Researcher: How does a nanobody grip a surface of helices and loops where charged side chains surround a few leucines and exposed backbone groups? The target is 1-(5-phosphoribosyl)-5-[(5-phosphoribosylamino)methylideneamino] imidazole-4-carboxamide isomerase from Elusimicrobium minutum.

Target sequence: MIIFPAIDILDGKCVRLFKGDFNKTTVYENDPVKTAKDFESQGSKYLHIVDLDGAKNPLNRQSEIIKRIALETELNIQTGGGIRSEEQIKDYLDNGVSSVIVGSMAAVEPEKAKGWIKTFGKERIVLSLDVNIVNNEPFVAAYGWQGSSGKNLFDLINGYTLQGLRVLCTDISRDGALQGPNIDLYKNVLNKCPGVELQASGGVAGLNDLIKLKETGVHGVIVGKALYERKFTLREALSI

Starting nanobody: EVQLVESGGGLVQAGGSLRLSCVASGINIENAQMAWYRQPPGNERDWVATILNDRIAYADSVKGRFTVSRDNAKNTLYLQMNSLEPEDTATYYCWDKFNRIWGQGTLVTVSS

A model of the two together, with the target as the first chain:
Amino acid sequence: MIIFPAIDILDGKCVRLFKGDFNKTTVYENDPVKTAKDFESQGSKYLHIVDLDGAKNPLNRQSEIIKRIALETELNIQTGGGIRSEEQIKDYLDNGVSSVIVGSMAAVEPEKAKGWIKTFGKERIVLSLDVNIVNNEPFVAAYGWQGSSGKNLFDLINGYTLQGLRVLCTDISRDGALQGPNIDLYKNVLNKCPGVELQASGGVAGLNDLIKLKETGVHGVIVGKALYERKFTLREALSI
Amino acid sequence: EVQLVESGGGLVQAGGSLRLSCVASGINIENAQMAWYRQPPGNERDWVATILNDRIAYADSVKGRFTVSRDNAKNTLYLQMNSLEPEDTATYYCWDKFNRIWGQGTLVTVSS
């Protein structure tokens, strides 16, 4: 299981949002490049970056900071935030980013996302499918978590009809909350969507949560708030 | 099969210069993200310099003394090292980020 330490970038700084609320931000570091190098020095080979400026408004993308991290580290970087065009994806991939995360487009315009997977390869695209659990069913959120796509998670994943589809799934209710991950969600995705390469996100509060996630068979896990709040070290997480 | 082979290491006195070469096969270095790293004796590997397209970056410890370049016709990456100091003593590695392949390294020893 791959550990992805996370950097969320807002206004050029390392932040965390509480449940995606831009009015509930915490600043942890002024220099995202410094944070990325610190994670690398702790032994990470992977990095997850969210451009919250780009997610809020695609015209305000912080792409130069992300490209600088890619240039100055050996990290395998996956990044997203307001990706809307093939040209934006190509620009990241040509500048040392390993994979590009496609969010709302994956649910709202799945044929376009399929076209990008065909163009760039399935290893270069990660679909971010964030969910609300309504009556024990996972529904994919859209529009920066401000609305619903109306689509069931399992149907959306299986509608891609692709072996080894890379999916990042966040339970929105657990993002930044340190309340434990939704283990049953990830078990159900792996059972109902065979062949998916699944990354878990939201709710990791301790090393035992990482052990439980590893037991589910998820390919990776995004770890943010628990690292910044020092619930464990990145070195400890990488040892699981 | 991607392979990277470093050469040009050796013993040099402080203040001296060396040029390291990294010959690549199985990739085209023109479009690759290529880097130099170094591992001092008994220490972890440190980033030295990266070249990708027209973008070049250096670690603070080597800025103004080291220059990375490439010859696309020879598929070769270079590291020109000037004003060498004893703390530059290390095994120098060539690295391809996209394929995540390391060379075997070349030893540089700087005597005082």

Modeller: Polar groups that lose water on binding need replacement partners. Every structure and outcome here is computed, with nothing measured. Numbering is sequential along each chain, following no antibody scheme. Each variant is built on and compared with the incumbent, the best design so far.

Researcher: Binder Lys97, in CDR3, hydrogen-bonds to the target backbone at Ala70, Thr73 and Leu75 and rests against Glu74. What would you expect from p.Lys97Tyr?

Modeller: Expect much weaker binding, with no reliable placement on the target. Tyrosine probably cannot replace an ammonium group that donates to several backbone carbonyls.

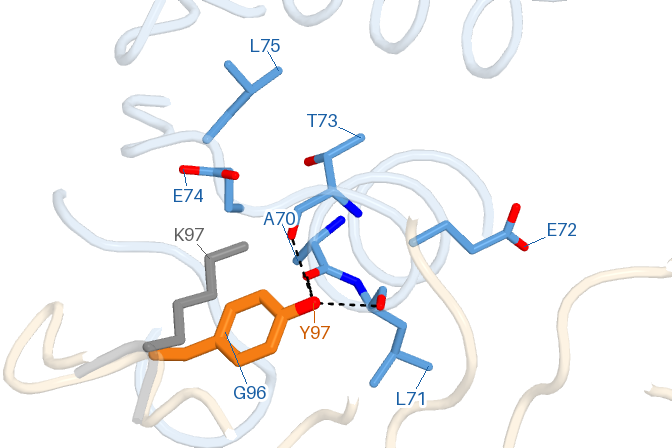
The p.Lys97Tyr site, with the old side chain gray, the new one orange, and target Ala70 through Leu75 and Gly96 blue. Each close-up shows one of several predicted models, with close polar atoms joined by dashes; only those that persist from model to model count as bonds in the text.

Researcher: Binder Gln33, in CDR1, bonds to target Ala70's backbone. In CDR2, Leu52 lies against target Asn95, while Arg55 salt-bridges target Glu64, contacts Leu71 and sits near Lys67. True or false: p.Gln33Tyr/p.Leu52Tyr/p.Arg55Trp/p.Lys97Tyr boosts affinity.

Modeller: False; predicted affinity falls sharply, and no dependable complex emerges. The Lys97 substitution is damaging alone, so the other aromatics cannot be judged.

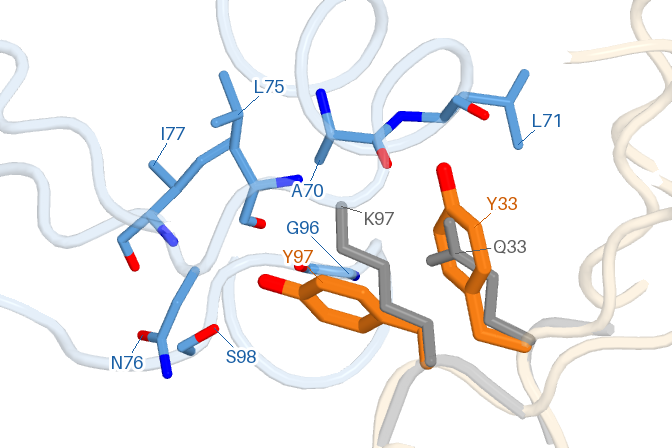
The p.Lys97Tyr/p.Gln33Tyr substitutions overlaid on the incumbent's pose, near target Ala70, Leu75 and Gly96.

Researcher: Binder Phe98 contacts target Gly96, while binder Asp54 and Asn99 have no consistent partner. Does p.Leu52Asn/p.Asp54Val/p.Phe98Leu/p.Asn99Arg loosen the hold?

Modeller: No, the modelled hold becomes firmer, and this becomes the incumbent. Asn52 and Val54 graze target Asp94 and Asn95, with Asn52 also reaching Leu71. Leu98 brushes target Arg124, and Arg99 finds no lasting partner. Binder Gln33 gains a bond to target Gly96's backbone, and binder Trp102 replaces Lys97 against target Glu74. The loops may settle better, but no single substitution can take the credit.

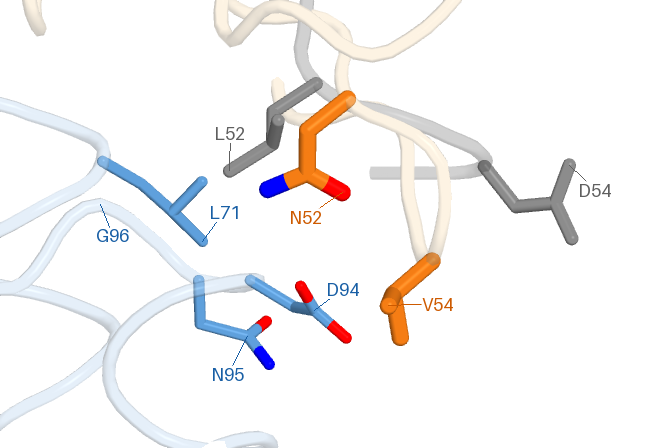
The p.Leu52Asn/p.Asp54Val substitutions beside target Leu71, Asp94, Asn95 and Gly96.

Researcher: Binder Thr50 touches target Leu71 and bonds to its backbone. Claim: p.Gln33Ser/p.Thr50Phe/p.Asn52Gln/p.Lys97Thr beats the incumbent. Agree or disagree?

Modeller: Disagree; it is predicted to bind far worse and has no convincing pose. Serine and threonine may be too short to reach the backbone that Gln33 and Lys97 engage, though the effects are inseparable.

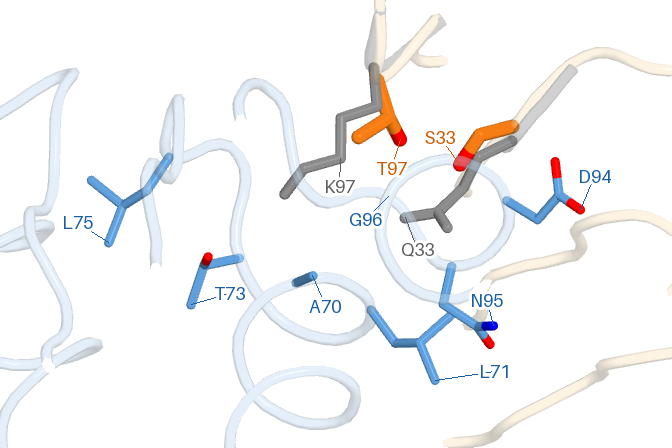
The p.Lys97Thr/p.Gln33Ser substitutions overlaid on the incumbent's pose, near target Ala70, Thr73, Leu75 and Gly96.

Researcher: Binder Arg55 keeps its contacts and now also bonds to target Asn95. Statement: p.Arg55Ile impairs recognition. True?

Modeller: True, computed recognition is badly impaired, leaving the placement uncertain. Lost polar contacts need not be the cause, since a stiff, branched side chain may simply fit this loop poorly.

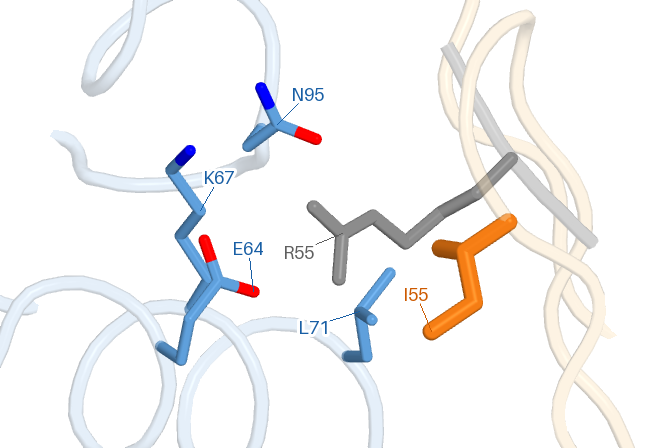
The p.Arg55Ile site with target Glu64, Lys67, Leu71 and Asn95.

Researcher: Binder Asn52 only skims target Leu71, Asp94 and Asn95. Does binding survive p.Asn52Asp intact?

Modeller: No, predicted binding weakens greatly, with no trustworthy pose. Aspartate keeps the shape but loses the amide's hydrogen-bond donor and brings negative charge near target Asp94. Either could be costly.

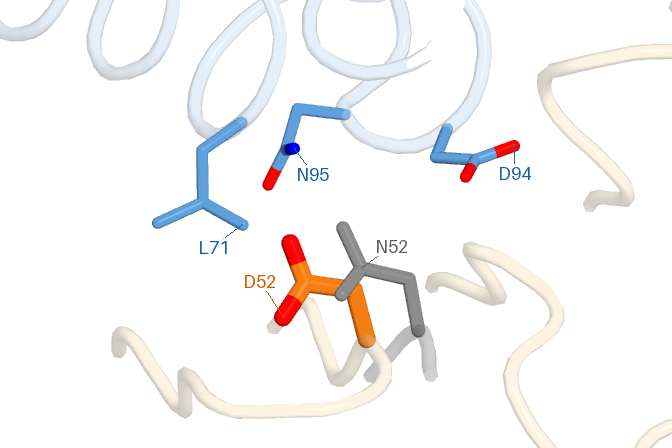
The p.Asn52Asp site with target Leu71, Asp94 and Asn95.

Researcher: Binder Val54 makes glancing contact with target Asp94 and Asn95. What would you expect from p.Val54Asn?

Modeller: Expect far weaker binding and no settled complex. Such light contacts hardly explain the loss, though the loop may prefer a nonpolar residue here.

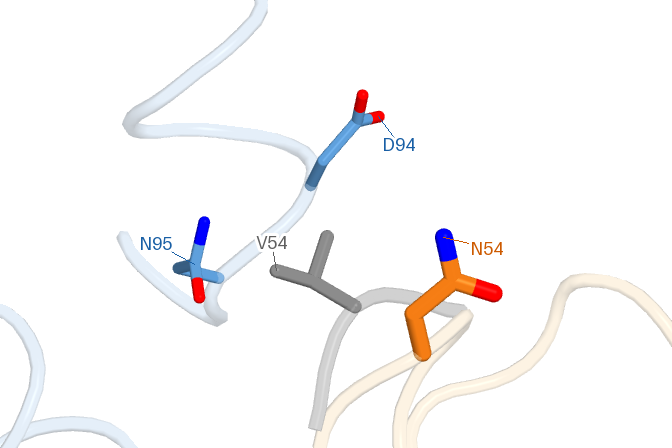
The p.Val54Asn substitution overlaid on the incumbent's pose, beside target Asp94 and Asn95.

Researcher: Binder Lys97 still bonds to the backbone of target Ala70, Thr73 and Leu75. True or false: changing it with those CDR2 residues, in p.Asn52Ile/p.Val54Pro/p.Arg55Asn/p.Lys97Gln, raises affinity.

Modeller: False; modelled affinity drops steeply, and the nanobody cannot be placed reliably. Losing the ammonium group or constraining CDR2 with proline might contribute, but neither is isolated.

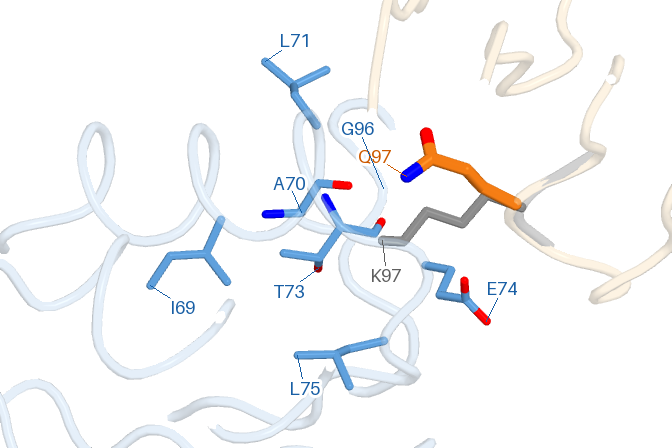
The p.Lys97Gln substitution overlaid on the incumbent's pose, with target Ile69 through Leu75 and Gly96.

Researcher: Does p.Arg55Gly, removing the side chain that engages target Glu64, Leu71 and Asn95, reduce the hold?

Modeller: No, the predicted hold is firmer, and Gly55 is carried forward. It only grazes target Leu71, and the pose shifts. Binder Gln33 trades its bond to target Gly96 for a backbone-to-backbone bond with Asp94 and packing against Asn95 and Gly96. Binder framework Trp47 lets go of target Leu71 and Glu72. The salt bridge is evidently dispensable, and glycine's smallness or flexibility may allow a fit that isoleucine cannot.

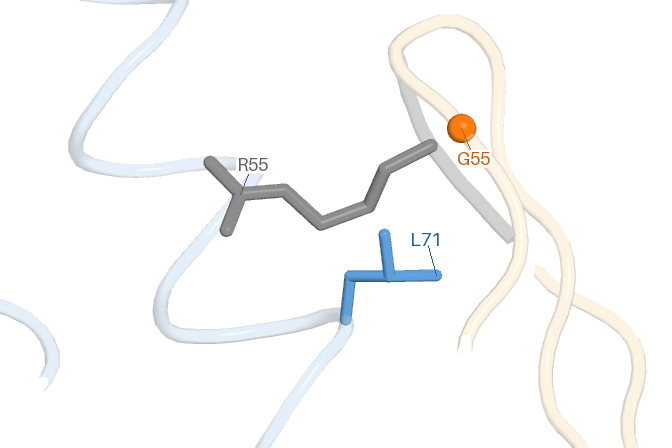
The p.Arg55Gly site near target Leu71, with the earlier binder overlaid on the new pose.

Researcher: Binder Leu98 now nestles against target Leu93 and Arg124, its backbone bonding to the latter. Claim: p.Leu98Asn makes a better binder. Agree or disagree?

Modeller: Disagree; computed binding is about equal, so Leu98 stays. Asn98 keeps the backbone bond and the Leu93 contact, packs against target Asp94, and hydrogen-bonds to Asp94 and Arg124. Binder Arg100 also ceases to sit near the like-charged Arg124. These gains may only repay the cost of stripping water from the amide.

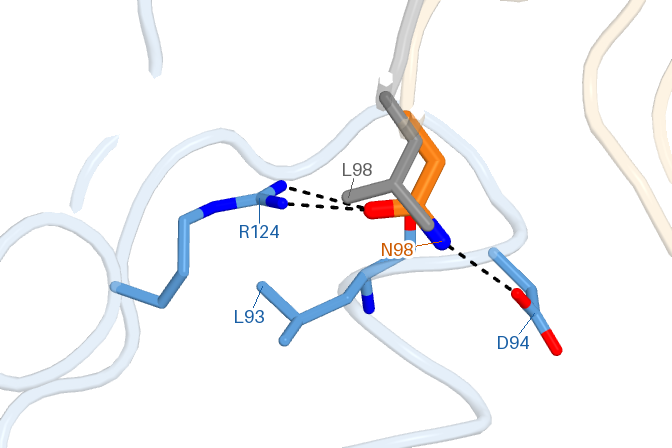
The p.Leu98Asn site with target Leu93, Asp94 and Arg124.

Researcher: Binder Val54 now lies against target Glu64 and Lys67, its backbone bonding to Arg68. Binder Ala57 meets target Leu71 and Glu72, and binder Lys97 bonds to the backbone of target Leu75 and Gly96. Statement: changing these and Gln33, in p.Gln33His/p.Val54Asp/p.Ala57His/p.Lys97Leu, impairs recognition. True?

Modeller: True, predicted recognition suffers severely, with no credible pose. Leucine's side chain cannot donate hydrogen bonds, and aspartate may repel target Glu64, but the blame cannot be divided.

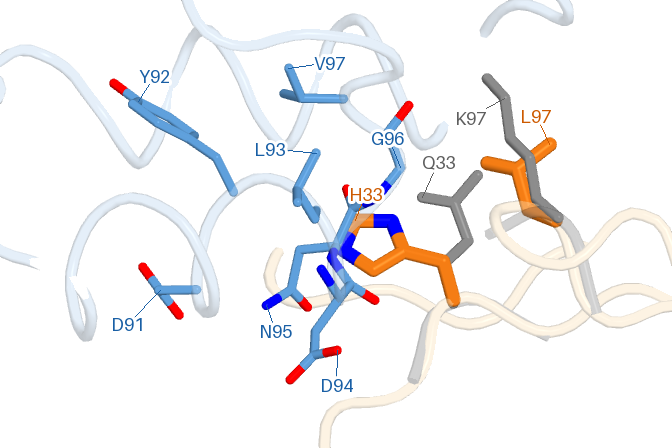
The p.Lys97Leu/p.Gln33His substitutions overlaid on the incumbent's pose, with target Asp91 through Val97.

Researcher: Binder Thr50 rests on target Leu71. Does binding survive p.Thr50Leu intact?

Modeller: No, modelled binding is much weaker. Leu50 still meets Leu71, but binder Ala57 loses target Glu72, and binder Lys97 loses its bond to target Leu75. The extra bulk probably wedges the surfaces apart.

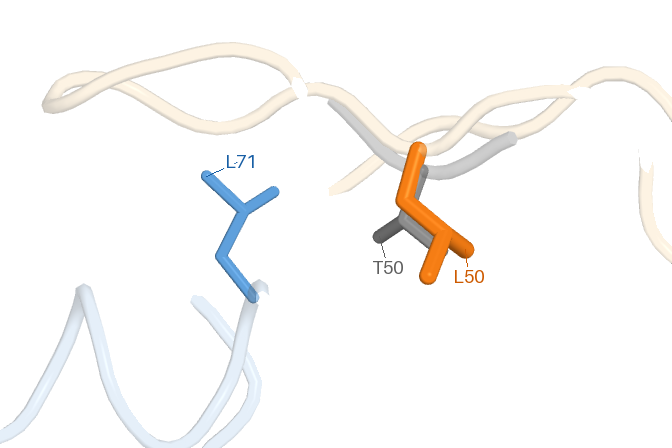
The p.Thr50Leu site beside target Leu71.

Researcher: Binder Ala32, in CDR1, just reaches target Asp94. What would you expect from p.Ala32Arg?

Modeller: Expect stronger binding, probably; this becomes the incumbent. Arg32 also merely brushes Asp94, so the contacts do not explain the gain. Longer-range charge attraction is one possibility.

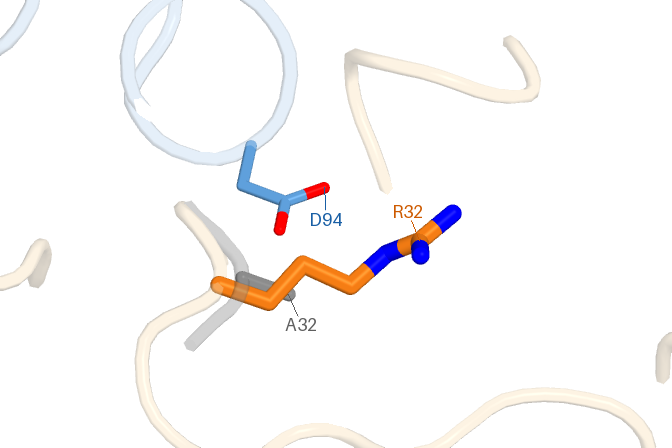
The p.Ala32Arg site beside target Asp94.

Researcher: Binder Asn52 now bonds to the backbone of target Lys67 and Asn95 and presses against Leu71 and Asn95. True or false: p.Asn52Leu, restoring the starting residue, boosts affinity.

Modeller: False; predicted affinity plunges, and no clear pose remains. Leucine is accommodated in the starting design, but the shifted interface seems to depend on the amide's hydrogen bonds.

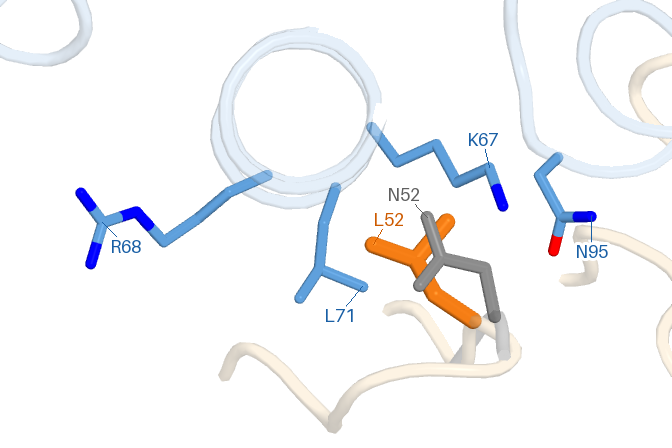
The p.Asn52Leu substitution overlaid on the incumbent's pose, with target Lys67, Arg68, Leu71 and Asn95.

Researcher: Which design is best overall?

Modeller: The one carrying p.Ala32Arg/p.Leu52Asn/p.Asp54Val/p.Arg55Gly/p.Phe98Leu/p.Asn99Arg. It is predicted to bind far better than the start, with a confidently modelled interface.

Final sequence: EVQLVESGGGLVQAGGSLRLSCVASGINIENRQMAWYRQPPGNERDWVATINNVGIAYADSVKGRFTVSRDNAKNTLYLQMNSLEPEDTATYYCWDKLRRIWGQGTLVTVSS

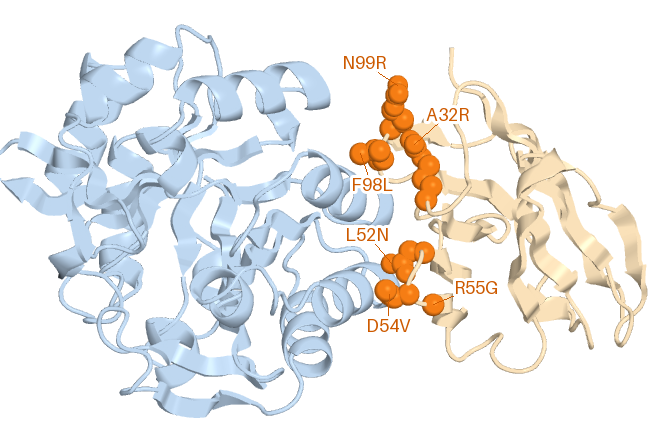
The whole final complex, with the target pale blue, the binder pale orange, and side chains that differ from the start as orange spheres.

Researcher: What does this target want from a binder?

Modeller: The predictions favor hydrogen-bond donors that reach its exposed backbone: binder Lys97 to target Leu75 and Gly96, binder Asn52 to target Lys67 and Asn95, and binder Gln33, never varied alone, to target Ala70. Binder Tyr37 bonds to target Glu74, and binder Asn53 to target Lys67, Asp91 and Asn95, though neither position is tested.

Around these, they favor compact binder residues: Thr50 and Ala57 against target Leu71, nonpolar Val54 against target Glu64 and Lys67, and glycine at binder position 55. Arginine is preferred over alanine at 32, while 98 accepts leucine or asparagine. They disfavor tyrosine at 97, extra bulk at 50, aspartate or leucine at 52, asparagine at 54 and isoleucine at 55. Every variant that gives up Lys97 is predicted to bind far worse.